# Fitting a minibinder to a DUF1707 protein

A protein surface that mixes charged and oily side chains poses a chemical problem. A binder has to cover the nonpolar groups while leaving each nearby charge either a partner or access to water. Here that surface belongs to a DUF1707 domain-containing protein from Arachnia propionica, and the binder has 66 residues, with two helices joined by a loop.

Target sequence: MPDNDLQLRVTSAEREVAAAHLRDATADGRLTFEELESRLPRALGAVTRADIHQVLQDLLPSARLGQVFGVLHGESDAPGMSWENPELHRFGWQGLTRLGAWRVPPFMEFIGKDWGTLYLNFVDAIPLAPVLDIVLTGGLSAKFIVPPGWGVDLHQLGSVKSDLGESIDSGVPTRPEKGRPRILVRGIAKYGLTVREPNWFDRRRMLRHRTDQAALPAG

Starting binder: NKKLEILEELLKIAVEGRKIARKILVEKNIINGGELAPIEMPEVDENYIKIIVFLMDRIEELKKKL

Folding the sequences together gives this model.
Amino acid sequence: MPDNDLQLRVTSAEREVAAAHLRDATADGRLTFEELESRLPRALGAVTRADIHQVLQDLLPSARLGQVFGVLHGESDAPGMSWENPELHRFGWQGLTRLGAWRVPPFMEFIGKDWGTLYLNFVDAIPLAPVLDIVLTGGLSAKFIVPPGWGVDLHQLGSVKSDLGESIDSGVPTRPEKGRPRILVRGIAKYGLTVREPNWFDRRRMLRHRTDQAALPAG
Amino acid sequence: NKKLEILEELLKIAVEGRKIARKILVEKNIINGGELAPIEMPEVDENYIKIIVFLMDRIEELKKKL
């Protein structure tokens, strides 16, 4: 934690900001009403920044939690480990694919050029944080393949409406099961975004990938 | 290749510049007792992205020629 100020006491304004976040998360389905009833008194009765952190940490990325307290928040200089220095991915018409046991940092930006296809398969992925913040921008079309129990939050994602129905389509809940990651998606999905659990074709790709990995020499 | 090395260094500088700009934006929110940092990309951040994208594209083009 870059913020060794977690023991600092919070103001009434900070408690109300935290409560507003909890209400917003309930309104958009990230929390159940029962979870709101449990967390809201904890936020309004918070004494320290650690108390606020505990009720919000699975709803906001670490850097955005620091903003509740008005604190700069950076954990590492490595790309993707802070909001200030996201891991950037530029790709064009050949597309970009992530599949297998890839490491998923909490802050990524995918910047498409010329109708790029983005395929992110998280089934065997290694998430480096409980909340993964992904920004989509530029000319891209995306598919996110997620394991059962993950949550994918699309409330901050913009769309470009067209007569032909470029669309955002998600077959997974916003709220993850206990202990599973939540993906936050922001920016604009210009040519569409599909979020789903793996289908037959995805499973074929995963099997082929595992076979190719098993065939590679030890490096 | 000297041109590629210069472009890659300029890219590193642009990425670092964006990082510093984002830290300043968060710090200003602290000073003003502000809300969470805006979800929208402020103009300075968008300008850094344009520079970064330009440099990434020029580096890719040069690598294809080599």

All structures and binding effects described here come from computation, not measurement, and may be mistaken. Each variant is compared with the parent sequence, meaning the best design up to that point. Target residues are labelled as such, and all others belong to the binder.

## The helices and the loop between them

Q: Is complex formation with the target favoured or disfavoured by p.Glu27Ser with p.Ala37Lys?

A: Disfavoured, in the prediction. Glu27 in helix 1 rests against target Leu72, whereas the shorter serine finds no lasting partner. Loop position 37 has none as either alanine or lysine. The binder also docks differently, and neither swap can be blamed alone.

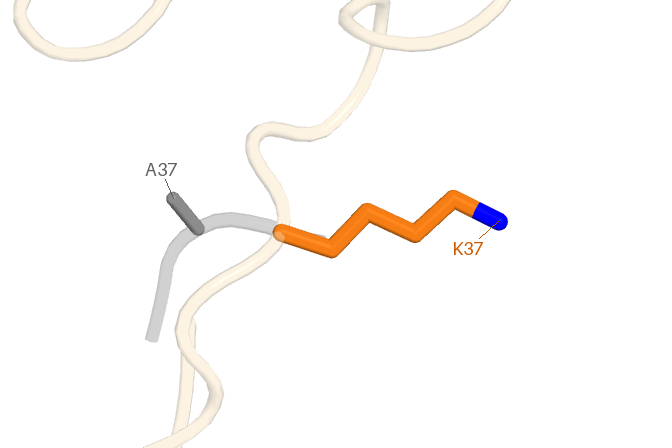
The p.Ala37Lys swap, with the old binder laid onto the new pose, the old side chain gray and the new one orange; target residues, blue elsewhere, are too distant to draw. These views use one predicted model apiece and draw its polar contacts as dashes; the text follows the consensus of the predictions, so the two can differ.

Q: Would p.Ala37Gly with p.Asp57Gly be a step backward for this binder?

A: Yes, predicted binding worsens greatly. Ala37 has no stable contact, but Asp57 in helix 2 forms a salt bridge with target Arg90. The variant cannot be placed reliably on the target. Losing that charge and adding glycine's flexibility may both contribute.

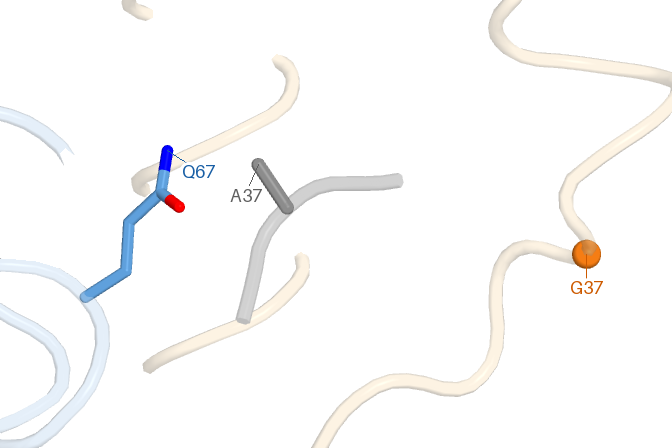
The p.Ala37Gly swap near target Gln67, with the variant laid onto the parent's pose.

Q: What does p.Ile52Leu do to the binder's affinity for the target?

A: It lowers predicted affinity sharply. Ile52 in helix 2 only grazes target Leu88, yet with leucine no dependable bound arrangement emerges. These side chains differ only in where they branch, and so light a contact does not explain the loss.

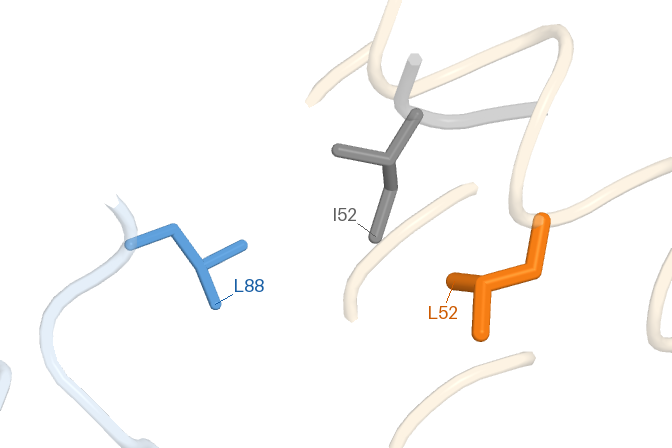
The p.Ile52Leu swap beside target Leu88, shown in the parent's pose.

Q: Does the variant with p.Arg18Tyr and p.Ala37Ile represent an improvement in binding?

A: No, a large predicted regression, with no trustworthy docking. Arg18 in helix 1 pairs with target Glu109, while Ala37 has no steady partner. Neutral tyrosine cannot preserve a salt bridge, which is a plausible cause, although the swaps are not tested separately.

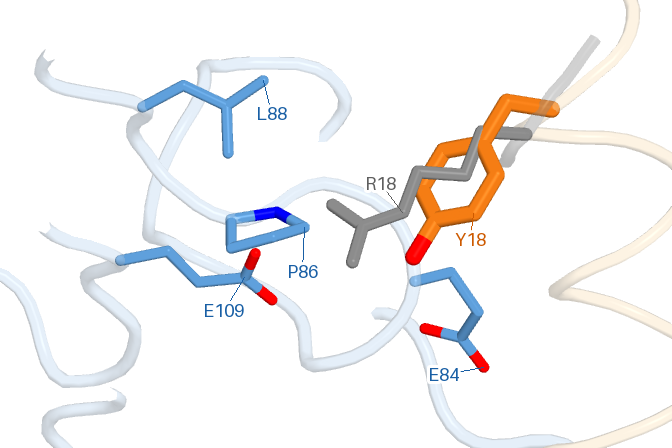
The p.Arg18Tyr swap among target Glu84, Pro86, Leu88 and Glu109, shown in the parent's pose.

Q: Compared with the parent sequence, has the p.Lys23Pro version improved binding?

A: No, computed binding has declined steeply. Lys23 lies against target Glu84, and the proline variant has no clear placement. Proline lacks the backbone hydrogen that a helix uses for hydrogen bonding, so it probably distorts helix 1.

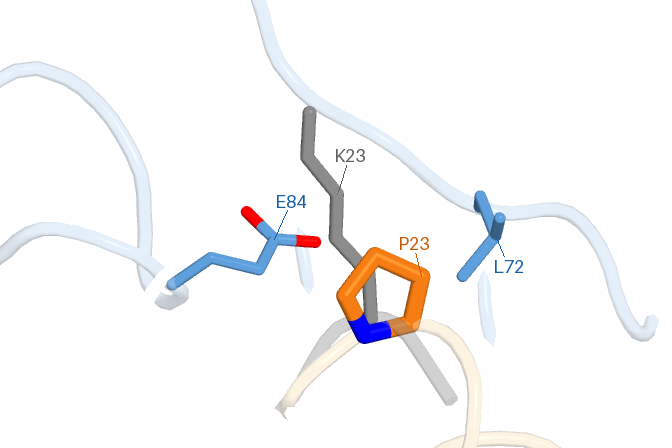
The p.Lys23Pro swap near target Leu72 and Glu84, shown in the parent's pose.

Q: Do p.Gly33Pro and p.Ile39Tyr together make this a better or a worse binder?

A: A better binder, as modelled. In the loop, Gly33 has no lasting contact, but Pro33 sits against target Trp83. The binder shifts, and Met41 also meets that tryptophan. Ile39 brushes target Arg64, Gln156 and Arg186, whereas Tyr39 brushes target Gly187. Proline may stiffen the loop while covering the aromatic ring, but the gain belongs to the pair. Both swaps are carried forward.

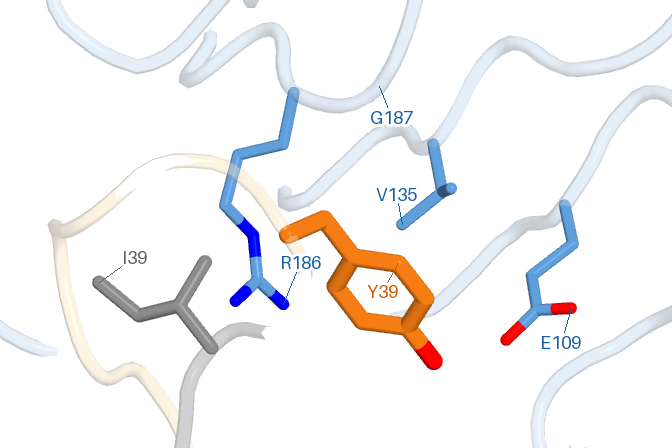
The p.Ile39Tyr swap near target Glu109, Val135, Arg186 and Gly187, with the old binder laid onto the new pose.

Q: Do p.Leu36Asp and p.Val53Ile favour or disfavour complex formation?

A: They are predicted to disfavour it strongly. Leu36 in the loop skims target Gln156, and Val53 in helix 2 fits against target Arg90 and Ile111. The variant's position on the target is uncertain. The new charge, the extra bulk at 53, or both could be responsible.

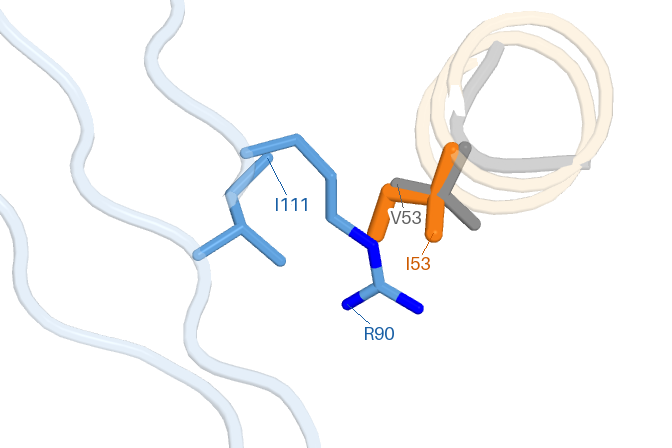
The p.Val53Ile swap beside target Arg90 and Ile111, shown in the parent's pose.

## The loop and helix 1

Q: Would p.Tyr39Gln be a step backward for this binder?

A: No, a predicted step forward. Both loop residues make only glancing contact with target Gly187, and Asp57 loses a salt bridge to target Lys113, so the contacts do not explain the gain. A flexible polar side chain may simply suit this lightly engaged spot. Gln39 joins Pro33 in the parent sequence.

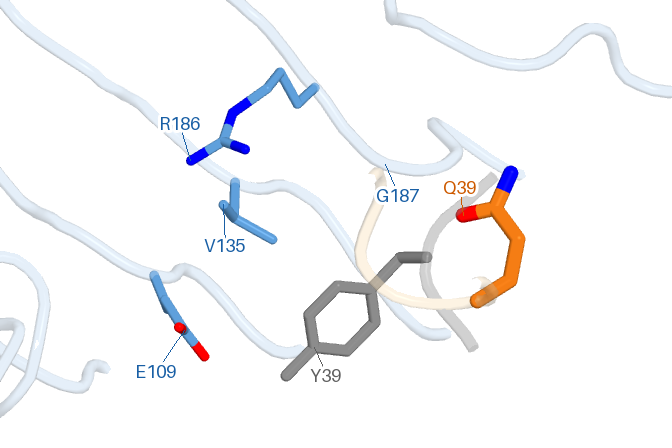
The p.Tyr39Gln swap with target Glu109, Val135, Arg186 and Gly187.

Q: What does p.Lys23Arg do to affinity for the target?

A: It lowers the expected affinity. Lys23 leans on target Glu84, while arginine hardly reaches it and the binder sits differently. Since the positive charge is retained, the broader tip of arginine may be what fits poorly.

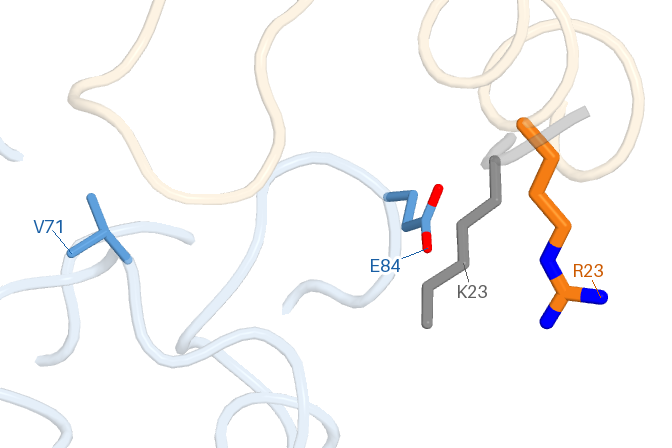
The p.Lys23Arg swap with target Val71 and Glu84.

Q: Does the p.Asn29Gly variant represent an improvement in binding?

A: No, modelled binding is about the same. Neither asparagine nor glycine keeps a contact with the target from this loop position, which may be why the swap is tolerated. The parent sequence keeps Asn29.

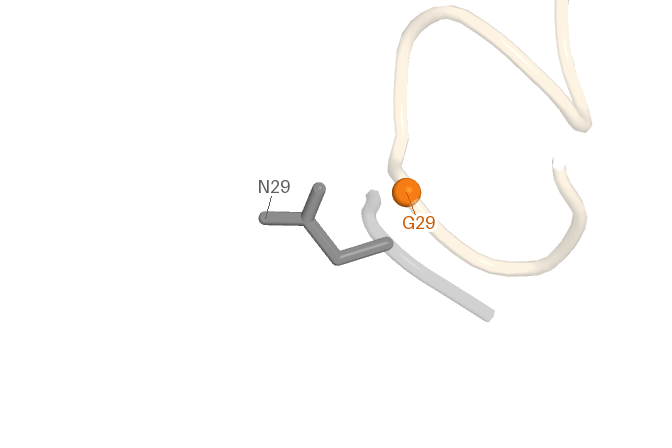
The p.Asn29Gly swap, with no target residue near enough to draw.

Q: Against the parent sequence, has binding improved with p.Lys19Gly and p.Glu27Tyr?

A: No, predicted binding has fallen a long way, and no reliable docking remains. Lys19 forms a salt bridge with target Asp77 and lies along target Glu84 and Asn85, while Glu27 now just grazes target Leu8. Glycine removes the lysine side chain and may loosen helix 1, though tyrosine could share the blame.

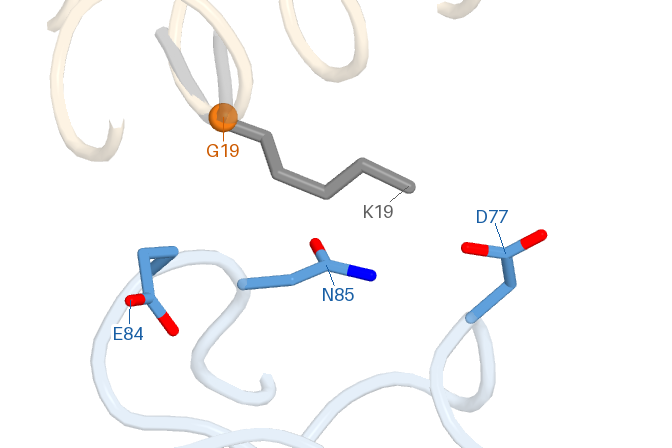
The p.Lys19Gly swap near target Asp77, Glu84 and Asn85, shown in the parent's pose.

## The contact faces of the helices

Q: Does p.Val53Ile on its own make a better or a worse binder?

A: A far worse binder, by prediction. Val53 nestles against target Arg90 and Ile111, whereas Ile53 meets target Thr137 and Ile188 in a different binding arrangement. The original spot seems to lack room for another carbon. This swap could therefore account for the earlier loss alongside p.Leu36Asp, though that does not show Asp36 to be harmless.

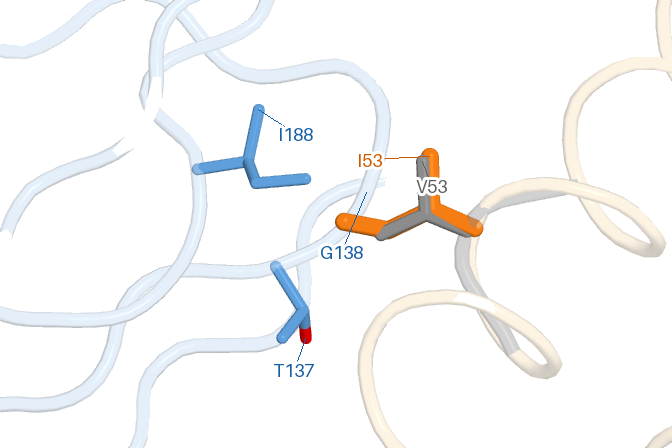
The p.Val53Ile swap near target Thr137, Gly138 and Ile188, with the old binder laid onto the new pose.

Q: Is complex formation favoured or disfavoured by p.Lys19Ile with p.Asp57Glu?

A: Heavily disfavoured in the model. The salt bridges from Lys19 to target Asp77 and from Asp57 to target Arg90 disappear. In the rearranged complex, Ile19 contacts target Pro86 and Leu88, and Glu57 skims target Lys190. Lost charge at 19 or added length at 57 may be the cause.

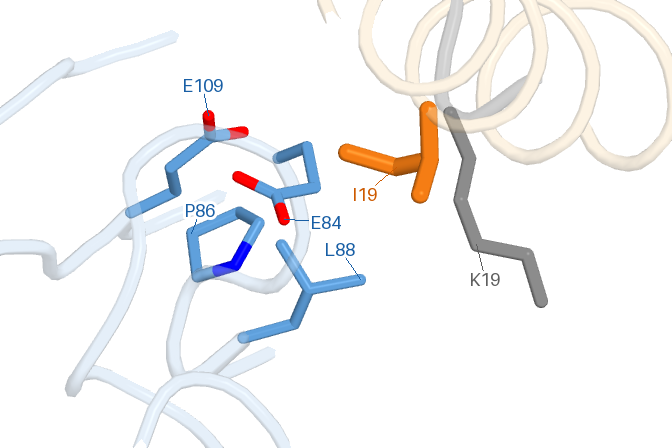
The p.Lys19Ile swap near target Glu84, Pro86, Leu88 and Glu109, with the old binder laid onto the new pose.

## Around target Arg186 and Trp83

Q: Would p.Gln39Phe be a step backward for this binder?

A: Yes, computed binding becomes much worse. Gln39 lightly touches target Gly187. Phe39 presses against target His155 and makes a backbone hydrogen bond to target Arg186, but the binder docks differently, and new contacts need not mean a better complex. Glutamine outperforms both aromatic residues, suggesting that a large ring is unwelcome here.

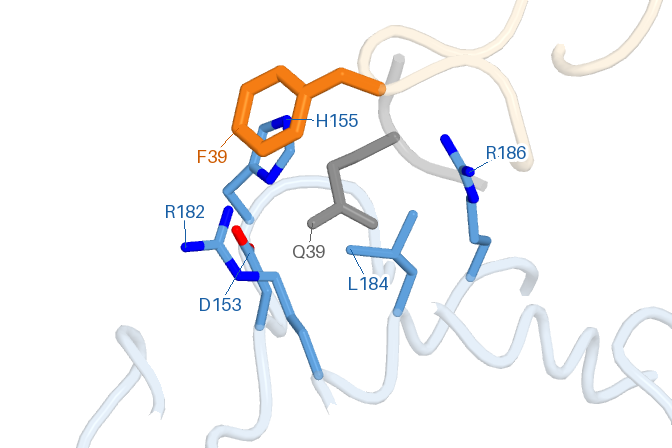
The p.Gln39Phe swap near target Asp153, His155, Arg182, Leu184 and Arg186, with the old binder laid onto the new pose.

Q: What does p.Met41Gln do to the binder's affinity?

A: It lowers it, according to the prediction. Met41 rests on target Trp83, but the similarly sized, more polar glutamine holds no contact. As the binder shifts, Leu36 loses its backbone hydrogen bond to target Arg186, and Pro38 leaves that residue too. Glu27 picks up target Leu72 and Pro33 picks up target Gln67, apparently without compensating. Methionine may help hold the loop in place.

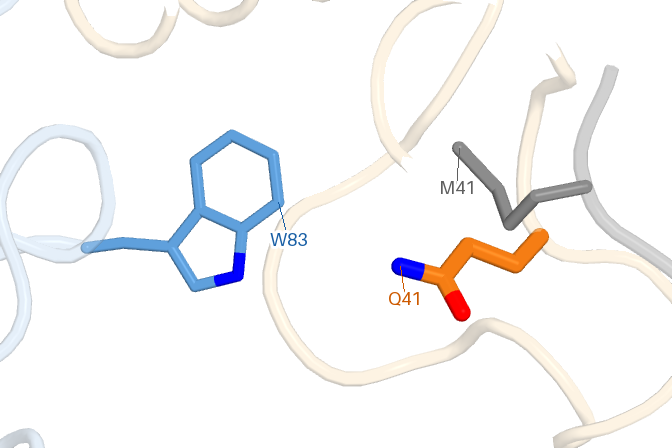
The p.Met41Gln swap beside target Trp83.

Q: Is the p.Val26Ser variant an improvement in binding to the target?

A: No, a major regression is predicted. Val26 in helix 1 lies against target Trp83. Serine instead contacts and hydrogen bonds to target Glu84, with the binder seated differently. A hydrogen bond that must compete with water is probably a poor trade for nonpolar contact with tryptophan.

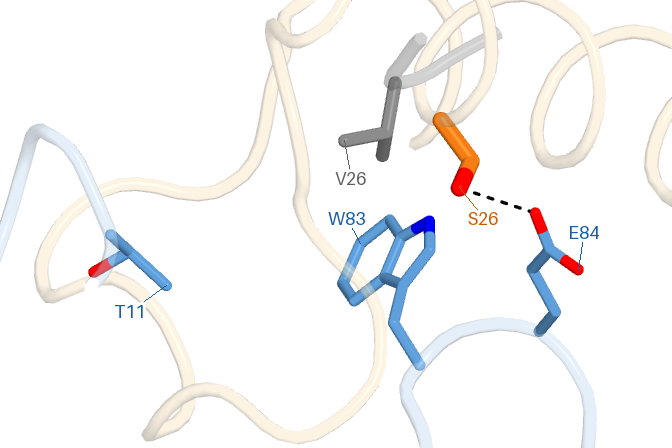
The p.Val26Ser swap with target Thr11, Trp83 and Glu84.

## Helix 2 and the target's strands

Q: Relative to the parent sequence, does the p.Met56Leu version bind better?

A: No, expected binding has declined. Met56 spans target Leu88 and Arg90, while leucine keeps only the arginine contact. Both side chains are nonpolar, so methionine's longer, unbranched reach is the likely advantage.

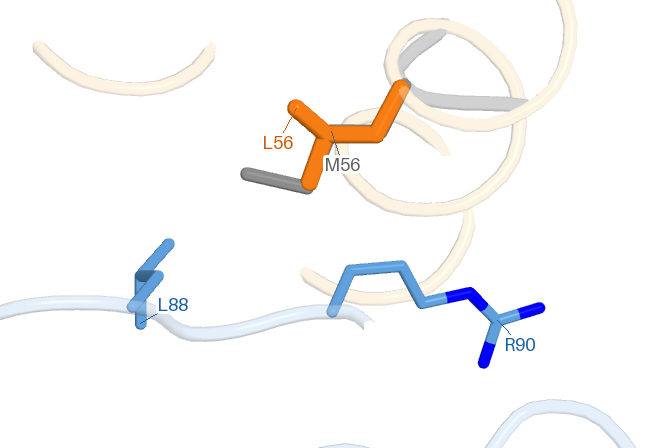
The p.Met56Leu swap with target Leu88 and Arg90.

Q: Does p.Asp57Ala turn this into a better or a worse binder?

A: A much worse binder, as computed. Asp57 forms a salt bridge with target Arg90 and lies against target Lys113. Alanine keeps neither contact, and the binder adopts another orientation. This single swap supports a need for aspartate near those positive charges, consistent with the paired variants carrying glycine or glutamate here.

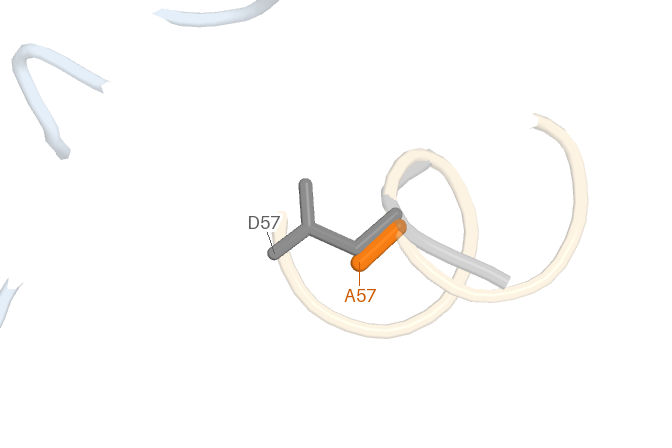
The p.Asp57Ala swap, with the old binder laid onto the new pose and no target residue near enough to draw.

## The whole interface

The best design carries p.Gly33Pro and p.Ile39Gln, the latter by way of tyrosine. It is predicted to bind far better than the starting design, and its modelled interface has high confidence.

Final binder: NKKLEILEELLKIAVEGRKIARKILVEKNIINPGELAPQEMPEVDENYIKIIVFLMDRIEELKKKL

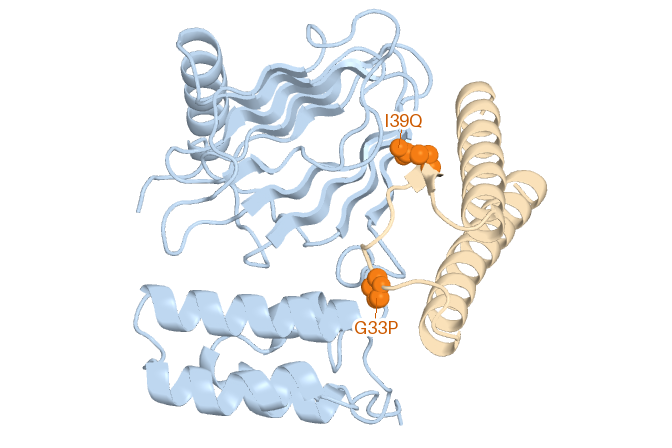
The final complex, with the target pale blue, the binder pale orange and the side chains changed by p.Gly33Pro and p.Ile39Gln as orange spheres.

On helix 1, the predictions favour positive side chains facing the target's acids. Arg18 and Arg22 pair with target Glu109, Lys19 pairs with target Asp77, and Lys23 suits target Glu84 better than arginine does. The evidence is uneven, since Arg22 is never varied and positions 18 and 19 change only alongside other swaps.

Around target Trp83, they favour nonpolar cover, supplied by Val26, Ile31, Pro33 and Met41. The loop also meets target Arg186 through Pro38 and the backbone of Leu36, and it fares best with polar glutamine at 39. On helix 2, they favour precise shapes against the target's strands: Ile52 and the long Met56 at target Leu88, compact Val53 at target Arg90 and Ile111, and the short acid Asp57 at target Arg90.

By these predictions, a design should avoid removing the salt bridges to target Asp77, Arg90 and Glu109, putting proline within helix 1, making positions 26 or 41 polar, or replacing Gln39 with an aromatic residue. Conservative swaps also call for care, because close chemical relatives at 23, 52, 53 and 56 all weaken predicted binding.